# Fitting a nanobody to the surface of YqeC

A proline sits in a helix of the target, its nonpolar ring right beside a charged glutamate. Together with nearby loops and a helical stretch rich in further glutamates, this pair forms the site examined here on the selenium-dependent hydroxylase accessory protein YqeC from Dorea. The binder is a nanobody (VHH) of 117 residues. All structures and binding outcomes are computed predictions, and none comes from an assay.

Target sequence: MIISYINGEWKEPGSLCQAIGIFKENFHKTVSVVGGGGKTTVIRRLMDECRNAGIPCAVSTTTHIQKCDAGYFLGKPSVEMFRQIMIKYGVVWMGRETTDGKLASFQEEYLKEISREPGVLLLEADGAKRLPVKTPAEHEPVICEQTDIVLNVYGMSAVGKKLKEGCFRVKETGKILGKTEEDILCPEDIVTLAVSQSAGRKYVTDDMEYQVILNQADTKEQKKMAVELAEEIVKQLSDRHADSMECLGQIRGVHVVSDLIPLKERW

Starting nanobody: EVQLVESGGGLVQPGGSLTLSCAASGFTFSDYYMAWYRQAPGKKRELVAFILLRGVTNYMDSVKGRFTISRDNAKNSVYLQMNSLRAEDTAVYYCAAVPLGFGSKSWGQGTLVTVSS

The predicted pose of the binder on its target:
Amino acid sequence: MIISYINGEWKEPGSLCQAIGIFKENFHKTVSVVGGGGKTTVIRRLMDECRNAGIPCAVSTTTHIQKCDAGYFLGKPSVEMFRQIMIKYGVVWMGRETTDGKLASFQEEYLKEISREPGVLLLEADGAKRLPVKTPAEHEPVICEQTDIVLNVYGMSAVGKKLKEGCFRVKETGKILGKTEEDILCPEDIVTLAVSQSAGRKYVTDDMEYQVILNQADTKEQKKMAVELAEEIVKQLSDRHADSMECLGQIRGVHVVSDLIPLKERW
Amino acid sequence: EVQLVESGGGLVQPGGSLTLSCAASGFTFSDYYMAWYRQAPGKKRELVAFILLRGVTNYMDSVKGRFTISRDNAKNSVYLQMNSLRAEDTAVYYCAAVPLGFGSKSWGQGTLVTVSS
């Protein structure tokens, strides 16, 4: 289930693509996905939705992403091969193979060329070691300049756990929150991280959209909590943007997501 | 003008029970999430439980199953039912009102709970 808080109103978009503003009419969109809490699941769901809607979709990374065992995999930076796979499958999953079984980034110029191709380019731009919350280290995330949308993912499963149990980059998280690794991640901490230029908004520029996914809102309690957090996040980002004090990017909304599952159709 | 007044502390035997209460005034109670913290001698103040605006609760592992937090918005009050008390539960217990937005926690004066035979 997906519900979205956009412009002070709750909406029930029919898909995650609709929630974040991906439509057939868009010819070029680059989405950089950062944070924790199921980024690869979000990327895969967006890819499946695009495929079912006839929107060309490419998936890659500026850091590392899981390898995809499918016919639409591309392991070399070839625009010609990319186009052939896209025509045949409507999707491309691509990256440079490594010895540890993950895919690494292709060269920046190749990704820039692909971002000019019709459709959507989805980039995993941050690593989270499967933890629900992440704060970036000094050189993280890797948001390429052609990014149109930064999509920041927080897992609601982290709230009420110790920082060391729910957060990747615990030292960086603790510095922002004024907490130690033994302290509890509280509801307001998600708001603080989501609106911080040292965390959720790091490297987001004024010409990018910034959007937040509150993922893993799977229980009634987690969903109700996520609703309260979404409203506060949008309020704080709107207030800061109106003041024009920082480079904050354009806010589209906060999305509460539960029970993301693969789409069975057309796969 | 925010006031939080805890009550219900005292001396209790191991295995016993206590109910702590916190009466709130000076703010719109229903706009804040409420929490109980505790501080044992020589230790840092630690979170025990919290309850969100609409009744969602969370508990630290050390008290889960033994403590219950609740709130009554009509009475501007939050409660902590403490069962199966142990010596390590001995602490000063503090009520806190926490905004999700801007602002800092507001604290009560604390109420002492001593678990001793």
């Amino acid at each position: 289930m997906i519900i979205s808080y956009i412009n002070g109103e709750w909406k029930e978009p029919g898909s995650l693509c609709q929630a974040i503003g991906i439509f057939k009419e868009n010819f070029h969109k680059t989405v950089s996905v950062v944070g924790g809490g199921g980024k690869t699941t979000v990327i895969r769901r967006l890819m499946d939705e695009c495929r079912n809607a006839g929107i060309p979709c490419a998936v890659s990374t500026t850091t590392h992403i899981q390898k995809c065992d499918a016919g639409y995999f591309l392991g070399k930076p070839s625009v010609e091969m990319f186009r052939q796979i896209m025509i045949k499958y409507g999707v491309v999953w691509m990256g440079r193979e490594t010895t540890d079984g993950k895919l690494a980034s292709f060269q920046e110029e190749y990704l820039k060329e692909i971002s000019r191709e019709p459709g959507v380019l989805l980039l995993e731009a941050d690593g989270a070691k499967r933890l629900p919350v992440k704060t970036p280290a000094e050189h993280e995330p890797v948001i390429c300049e052609q990014t149109d949308i930064v999509l920041n993912v927080y897992g609601m499963s982290a709230v009420g756990k110790k920082l060391k149990e729910g957060c990747f980059r615990v030292k960086e998280t603790g510095k922002i929150l004024g907490k130690t690794e033994e302290d509890i991640l509280c509801p307001e901490d998600i708001v603080t991280l989501a609106v911080s230029q040292s965390a959720g908004r790091k490297y987001v520029t004024d010409d990018m959209e910034y959007q937040v996914i509150l993922n893993q809102a799977d229980t009634k309690e987690q969903k109700k909590m996520a609703v309260e957090l979404a409203e506060e996040i949008v309020k704080q980002l709107s207030d800061r943007h109106a003041d024009s004090m920082e480079c904050l990017g354009q806010i589209r909304g906060v999305h509460v997501v539960s029970d993301l599952i693969p789409l069975k159709e057309r796969w | 003008e925010v006031q939080l007044v805890e009550s219900g502390g005292g001396l209790v035997q191991p295995g016993g029970s206590l109910t702590l209460s916190c009466a709130a005034s000076g703010f719109t109670f229903s706009d804040y999430y409420m929490a109980w913290y505790r501080q044992a001698p020589g230790k840092k103040r630690e979170l025990v439980a919290f309850i969100l605006l609409r009744g969602v609760t969370n508990y630290m592992d050390s008290v889960k199953g033994r403590f219950t937090i609740s709130r009554d918005n009509a009475k501007n009050s939050v409660y902590l039912q403490m069962n199966s008390l142990r010596a390590e539960d001995t602490a000063v217990y503090y009520c806190a009102a926490v905004p999700l937005g801007f602002g800092s926690k507001s604290w009560g004066q604390g109420t002492l709970v001593t678990v001793s035979s």

Residues are numbered sequentially along each chain, without an antibody numbering scheme. In the starting model, the binder's Tyr33 (CDR1), Phe50 and Leu52 (CDR2) and Leu100 (CDR3) gather around the target's Pro187. CDR2 and CDR3 also reach the acidic helical stretch, while framework residues Leu47 and Met60 rest on the target's Ile184. Every change is made in the nanobody, starting from the best version so far, called the working design.

## Design 1: L53K

L53K, in CDR2, is predicted to be beneficial. Leucine lies against the target's Glu228, and lysine keeps that contact while adding a backbone hydrogen bond to the same residue. The new bond may contribute, and a positive side chain plausibly suits this acidic surface better than a hydrocarbon does. Lys53 enters the working design.

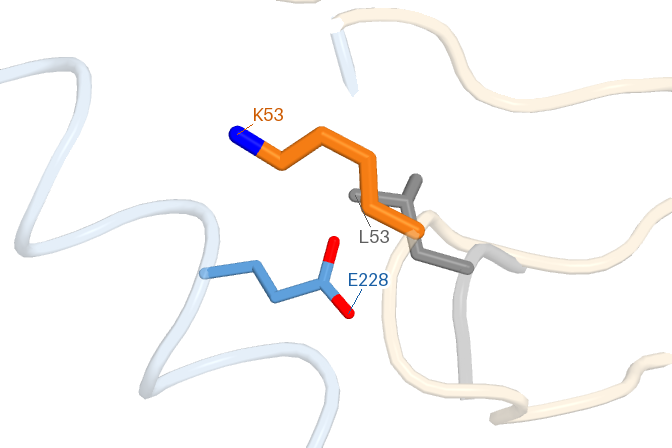
L53K beside the target's Glu228, with the old side chain in gray, the new one in orange and the target in blue. In every panel, a dashed line is a polar contact in that particular model; the discussion ignores those that don't recur across predictions.

## Design 2: F102R

In CDR3, F102R is also predicted to be beneficial. Phenylalanine rests against the target's Gln236, whereas arginine only grazes it, so direct contacts do not explain the gain. Arginine may be better suited to contact with water, or may feel a longer-range attraction to the target's glutamates. The working design now carries L53K/F102R.

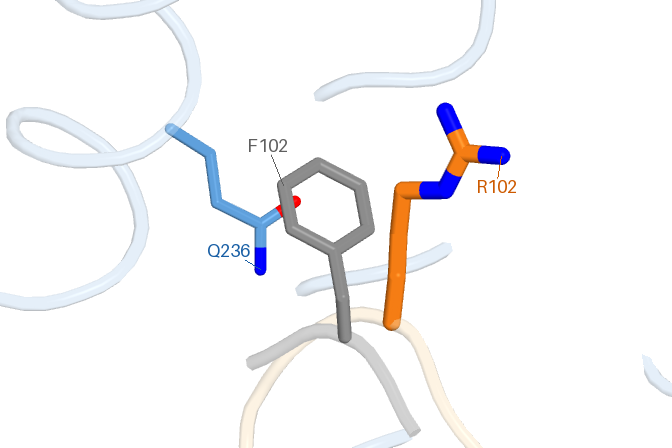
F102R and the target's Gln236.

## Design 3: R54Q

The CDR2 change R54Q is predicted to be strongly deleterious. In the working design, Arg54 lies against the target's Glu228, makes a backbone hydrogen bond to it and forms a salt bridge with Glu231. Glutamine, shorter and uncharged, retains only a faint contact with Glu228, and the binder's Met60 also leaves the target's Ile184. Arginine appears to fasten this loop to the helix, and it stays.

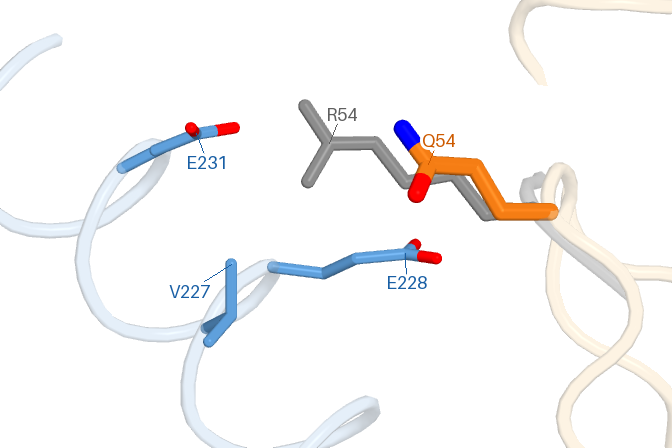
R54Q with target residues Val227, Glu228 and Glu231.

## Design 4: N58S

The prediction for N58S, also in CDR2, is deleterious. Asparagine just reaches Gly160 in a target loop, while the smaller serine has no consistent contact with the target. Shortening the side chain probably gives up a marginal but useful contact. The change is discarded.

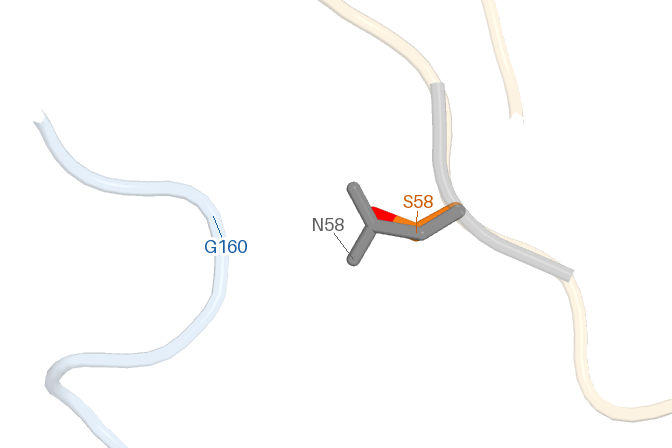
N58S and the target's Gly160.

## Design 5: G101N

G101N gives a CDR3 glycine a side chain and is predicted to be strongly deleterious. Both residues merely brush the target's Glu232 and Gln236, so the contacts leave the loss unexplained. One possibility is that the loop has trouble accommodating a side chain of this size. Gly101 remains.

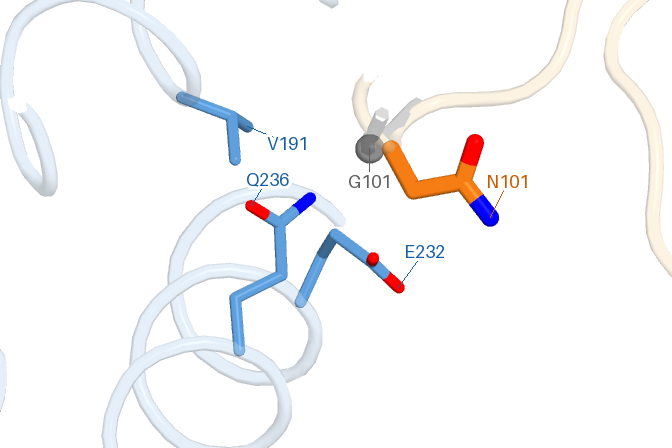
G101N with target residues Val191, Glu232 and Gln236.

## Design 6: L52F

A strongly deleterious effect is predicted for L52F in CDR2. Leucine nestles against the target's Pro187, Met225 and Glu228, spanning both helical parts of the site. With phenylalanine, the nanobody cannot be placed reliably on the target. The larger, rigid ring may not fit this space, and the working design keeps Leu52.

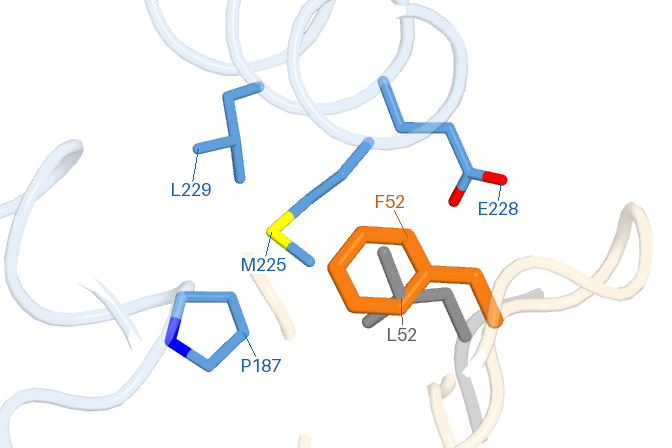
L52F among target residues Pro187, Met225, Glu228 and Leu229.

## Design 7: V56L

V56L adds a single carbon in CDR2 and is predicted to be strongly deleterious. Valine sits against the target's Glu221, Lys224 and Met225, but the leucine variant yields no trustworthy model of the complex. Since both side chains are hydrophobic, shape is the likelier cause: valine branches close to the backbone, whereas leucine projects farther and may crowd the helix. Val56 is retained.

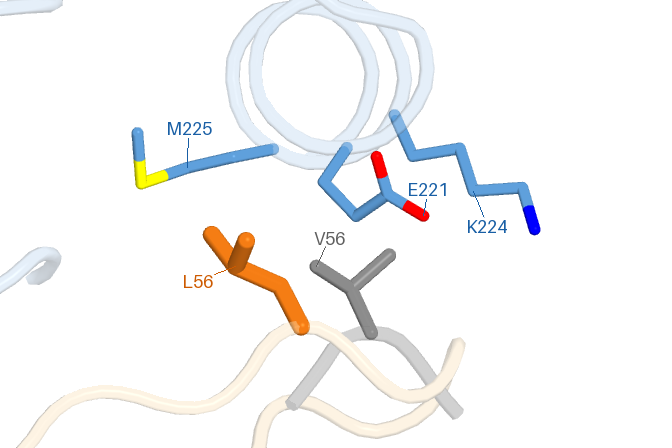
V56L with target residues Glu221, Lys224 and Met225.

## Design 8: L52M

L52M is predicted to be neutral. Methionine meets the same target residues as leucine: Pro187, Met225 and Glu228. Set beside the phenylalanine result, this suggests that the position accepts a nonpolar chain of about leucine's volume that can adapt to the space. With no clear gain, the working design is unchanged.

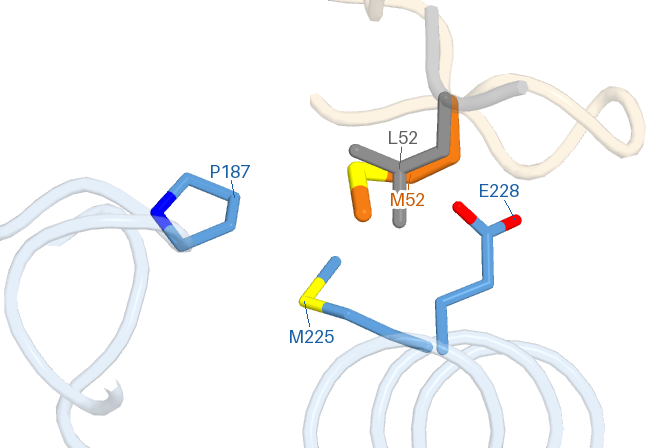
L52M among target residues Pro187, Met225 and Glu228.

## Design 9: R54L

For R54L, the predicted effect is deleterious. Leucine preserves the packing and backbone hydrogen bond with the target's Glu228 and also contacts Lys224. However, the salt bridge to Glu231 disappears, as does the contact between the binder's Met60 and the target's Ile184. The retained hold on Glu228 may explain why leucine costs less than glutamine, while both losses point to the value of the charge. Arg54 stays.

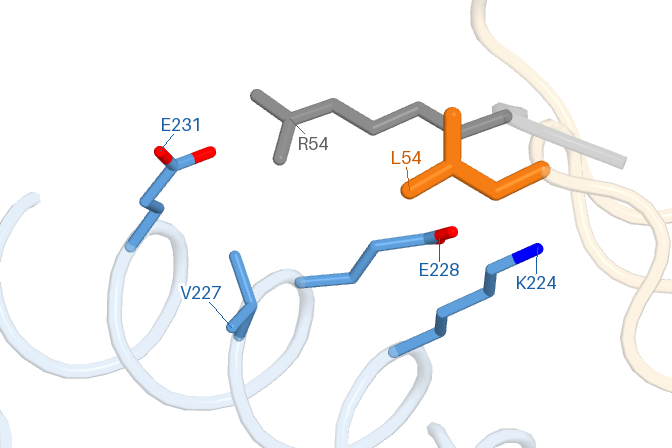
R54L with target residues Lys224, Val227, Glu228 and Glu231.

## Design 10: Y33A

In CDR1, Y33A is predicted to be strongly deleterious. Tyrosine lies against the target's Pro187 and Glu188 and hydrogen bonds to the glutamate. Alanine has neither ring nor hydroxyl, and no convincing bound arrangement emerges. A large side chain with both nonpolar and polar character seems well matched to this pair of residues, and Tyr33 is kept.

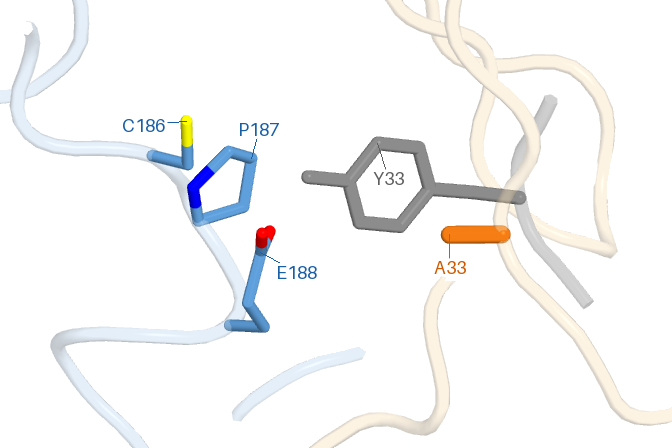
Y33A with target residues Cys186, Pro187 and Glu188.

## Design 11: K105L

The prediction for K105L, in CDR3, is strongly deleterious. Lys105 forms a salt bridge with the target's Glu188 in the starting model, although it only skims that residue in the working design. With leucine, the nanobody's placement becomes uncertain. So slight a contact hardly explains the loss, but charge acts at a distance, and lysine may also support the loop's shape. The change is dropped.

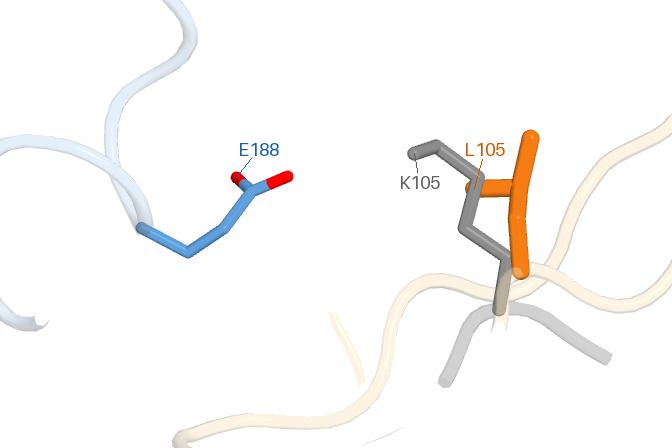
K105L and the target's Glu188.

## Design 12: N58L

N58L is predicted to be strongly beneficial. Where asparagine scarcely reaches the target's Gly160, leucine settles against both Gly160 and Pro187. A nonpolar side chain probably covers the glycine backbone and proline ring better than a polar one, which also agrees with the loss seen for serine.

The binder's aromatic residues change partners as well. Tyr33 gains the target's Leu229 but loses Pro187 and its hydrogen bond to Glu188, while Phe50 trades the target's Met225 for Cys186 and Glu188. Some of the benefit may come from this repacking. The working design becomes L53K/N58L/F102R.

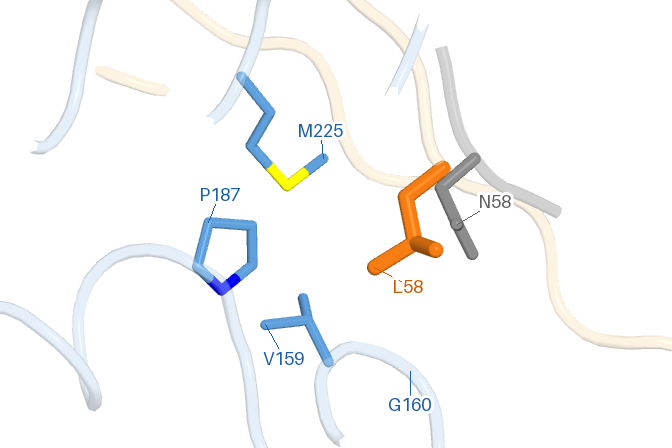
N58L with target residues Val159, Gly160, Pro187 and Met225.

## Design 13: L100Y

The CDR3 change L100Y is predicted to be deleterious. In the working design, Leu100 rests only on the target's Glu232. Tyrosine extends this to Pro187, Glu188, Val191, Glu228 and Leu229, with a hydrogen bond to Glu228 and a backbone hydrogen bond to Gln236.

Meanwhile, the binder's Tyr33 and Phe50 revert to the contacts they had before N58L. The added ring may therefore displace a better arrangement of its neighbors, a reminder that more contacts at one position need not improve the whole interface. Leu100 remains.

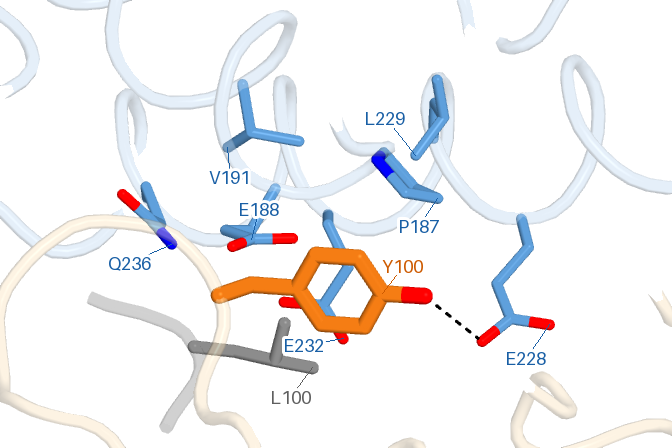
L100Y with target residues Pro187, Glu188, Val191, Glu228, Leu229, Glu232 and Gln236.

## Design 14: F50D

A deleterious effect is predicted for F50D in CDR2. Phenylalanine covers the target's Cys186, Pro187 and Glu188, whereas aspartate gives up that packing and puts a negative charge near Glu188. Lost surface and repulsion probably outweigh a new backbone hydrogen bond between the binder's Leu100 and the target's Gln236. Phe50 is retained.

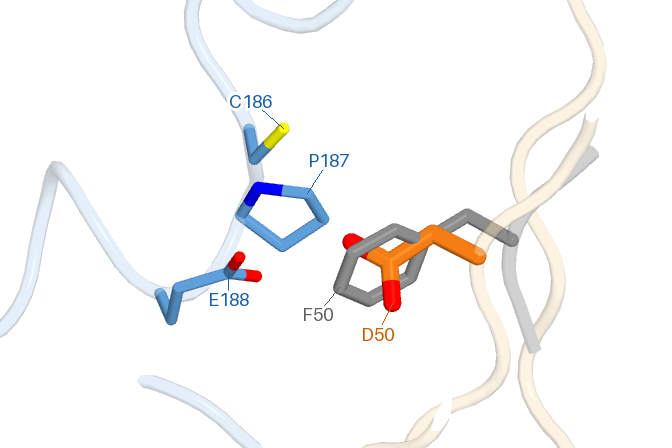
F50D with target residues Cys186, Pro187 and Glu188.

## Design 15: V98R

V98R, in CDR3, is predicted to be strongly deleterious. Valine sits against the target's Glu188. Arginine forms a salt bridge with that glutamate but also approaches the target's positive Lys179, while the binder's Lys105 ceases to lie near it. Repulsion from Lys179, or the difficulty of fitting a long charged chain into a valine's space, may cost more than the salt bridge returns. Val98 stays.

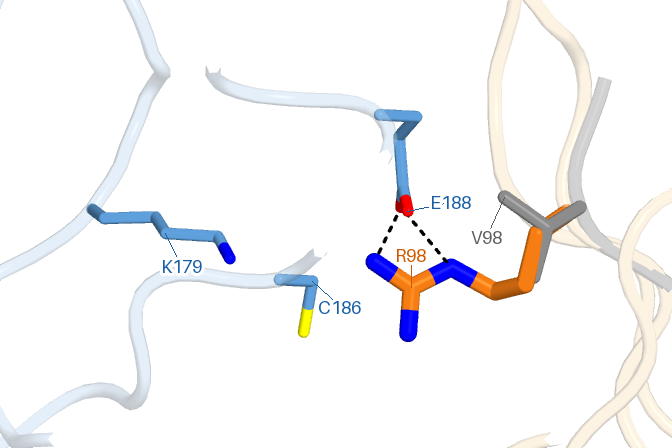
V98R with target residues Lys179, Cys186 and Glu188.

## Design 16: L52D

For L52D, the prediction is strongly deleterious. Leucine contacts the target's Pro187, Met225 and Glu228, and replacing it with aspartate leaves no dependable model of the complex. In the same position, a carboxylate would presumably be shielded from water by nonpolar groups while facing another negative charge. The working design keeps Leu52.

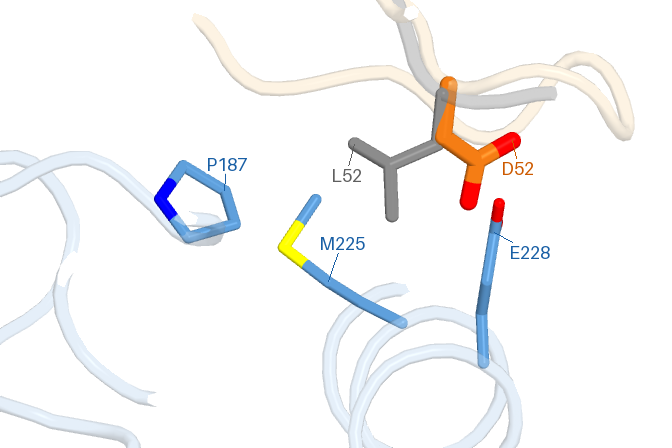
L52D with target residues Pro187, Met225 and Glu228.

## Design 17: G101S

G101S is predicted to be neutral. Serine, like glycine, makes only glancing contact with the target's Gln236, though the binder's Leu100 gains a backbone hydrogen bond to that residue. Glycine's special flexibility thus seems dispensable, which makes size a more plausible reason for the asparagine result. The change is not carried forward.

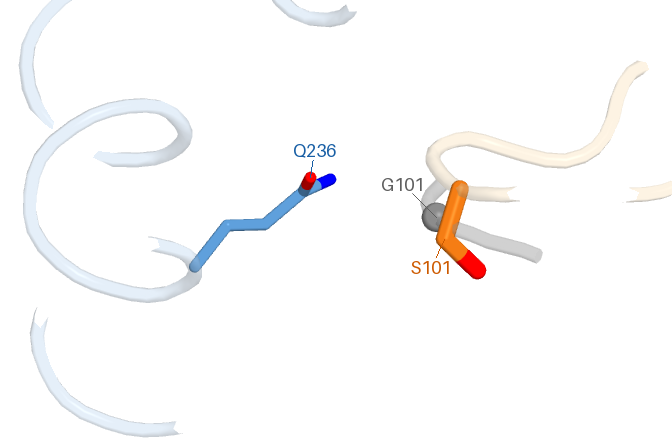
G101S and the target's Gln236.

## The final design and what the site favors

The best design overall is L53K/N58L/F102R. Its modelled interface is a confident one, and together the changes are predicted to be strongly beneficial relative to the starting nanobody.

Final sequence: EVQLVESGGGLVQPGGSLTLSCAASGFTFSDYYMAWYRQAPGKKRELVAFILKRGVTLYMDSVKGRFTISRDNAKNSVYLQMNSLRAEDTAVYYCAAVPLGRGSKSWGQGTLVTVSS

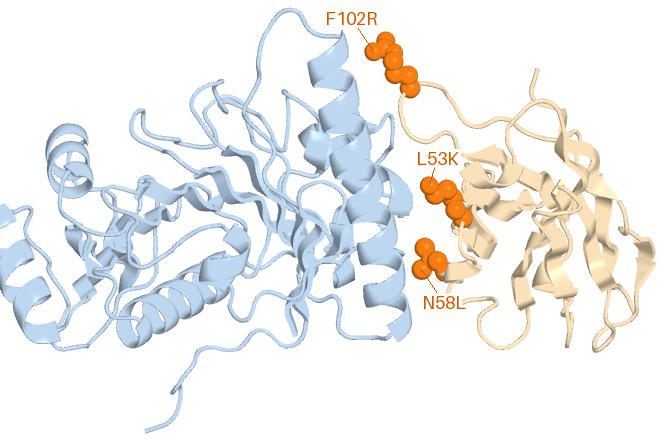
The whole final complex, with the target in pale blue, the binder in pale orange and side chains that differ from the start as orange spheres.

Around the target's Pro187, Glu188 and Met225, the predictions favor closely fitted, largely nonpolar side chains. The binder supplies aromatic rings at positions 33 and 50, leucine or methionine at 52, compact valines at 56 and 98, and a leucine at 58 that also reaches the target's Gly160. Framework residues Leu47 and Met60 cover the target's Ile184, although alternatives there are untested.

Around this core, the predictions favor positive side chains on the binder: Lys53 beside the target's Glu228, Arg54 paired with its Glu231, and Arg102 and Lys105, whose value is not evident from direct contacts. Binder position 101 does best with a small residue, glycine or serine.

The predictions disfavor aspartate at binder positions 50 and 52, removal of the ring at 33, and loss of charge at 54 or 105. They also disfavor the bulkier replacements tried at 52, 56, 98 and 100, and asparagine at 101. Even a new salt bridge or hydrogen bond appears to be a poor trade when the side chain providing it fits its surroundings less well.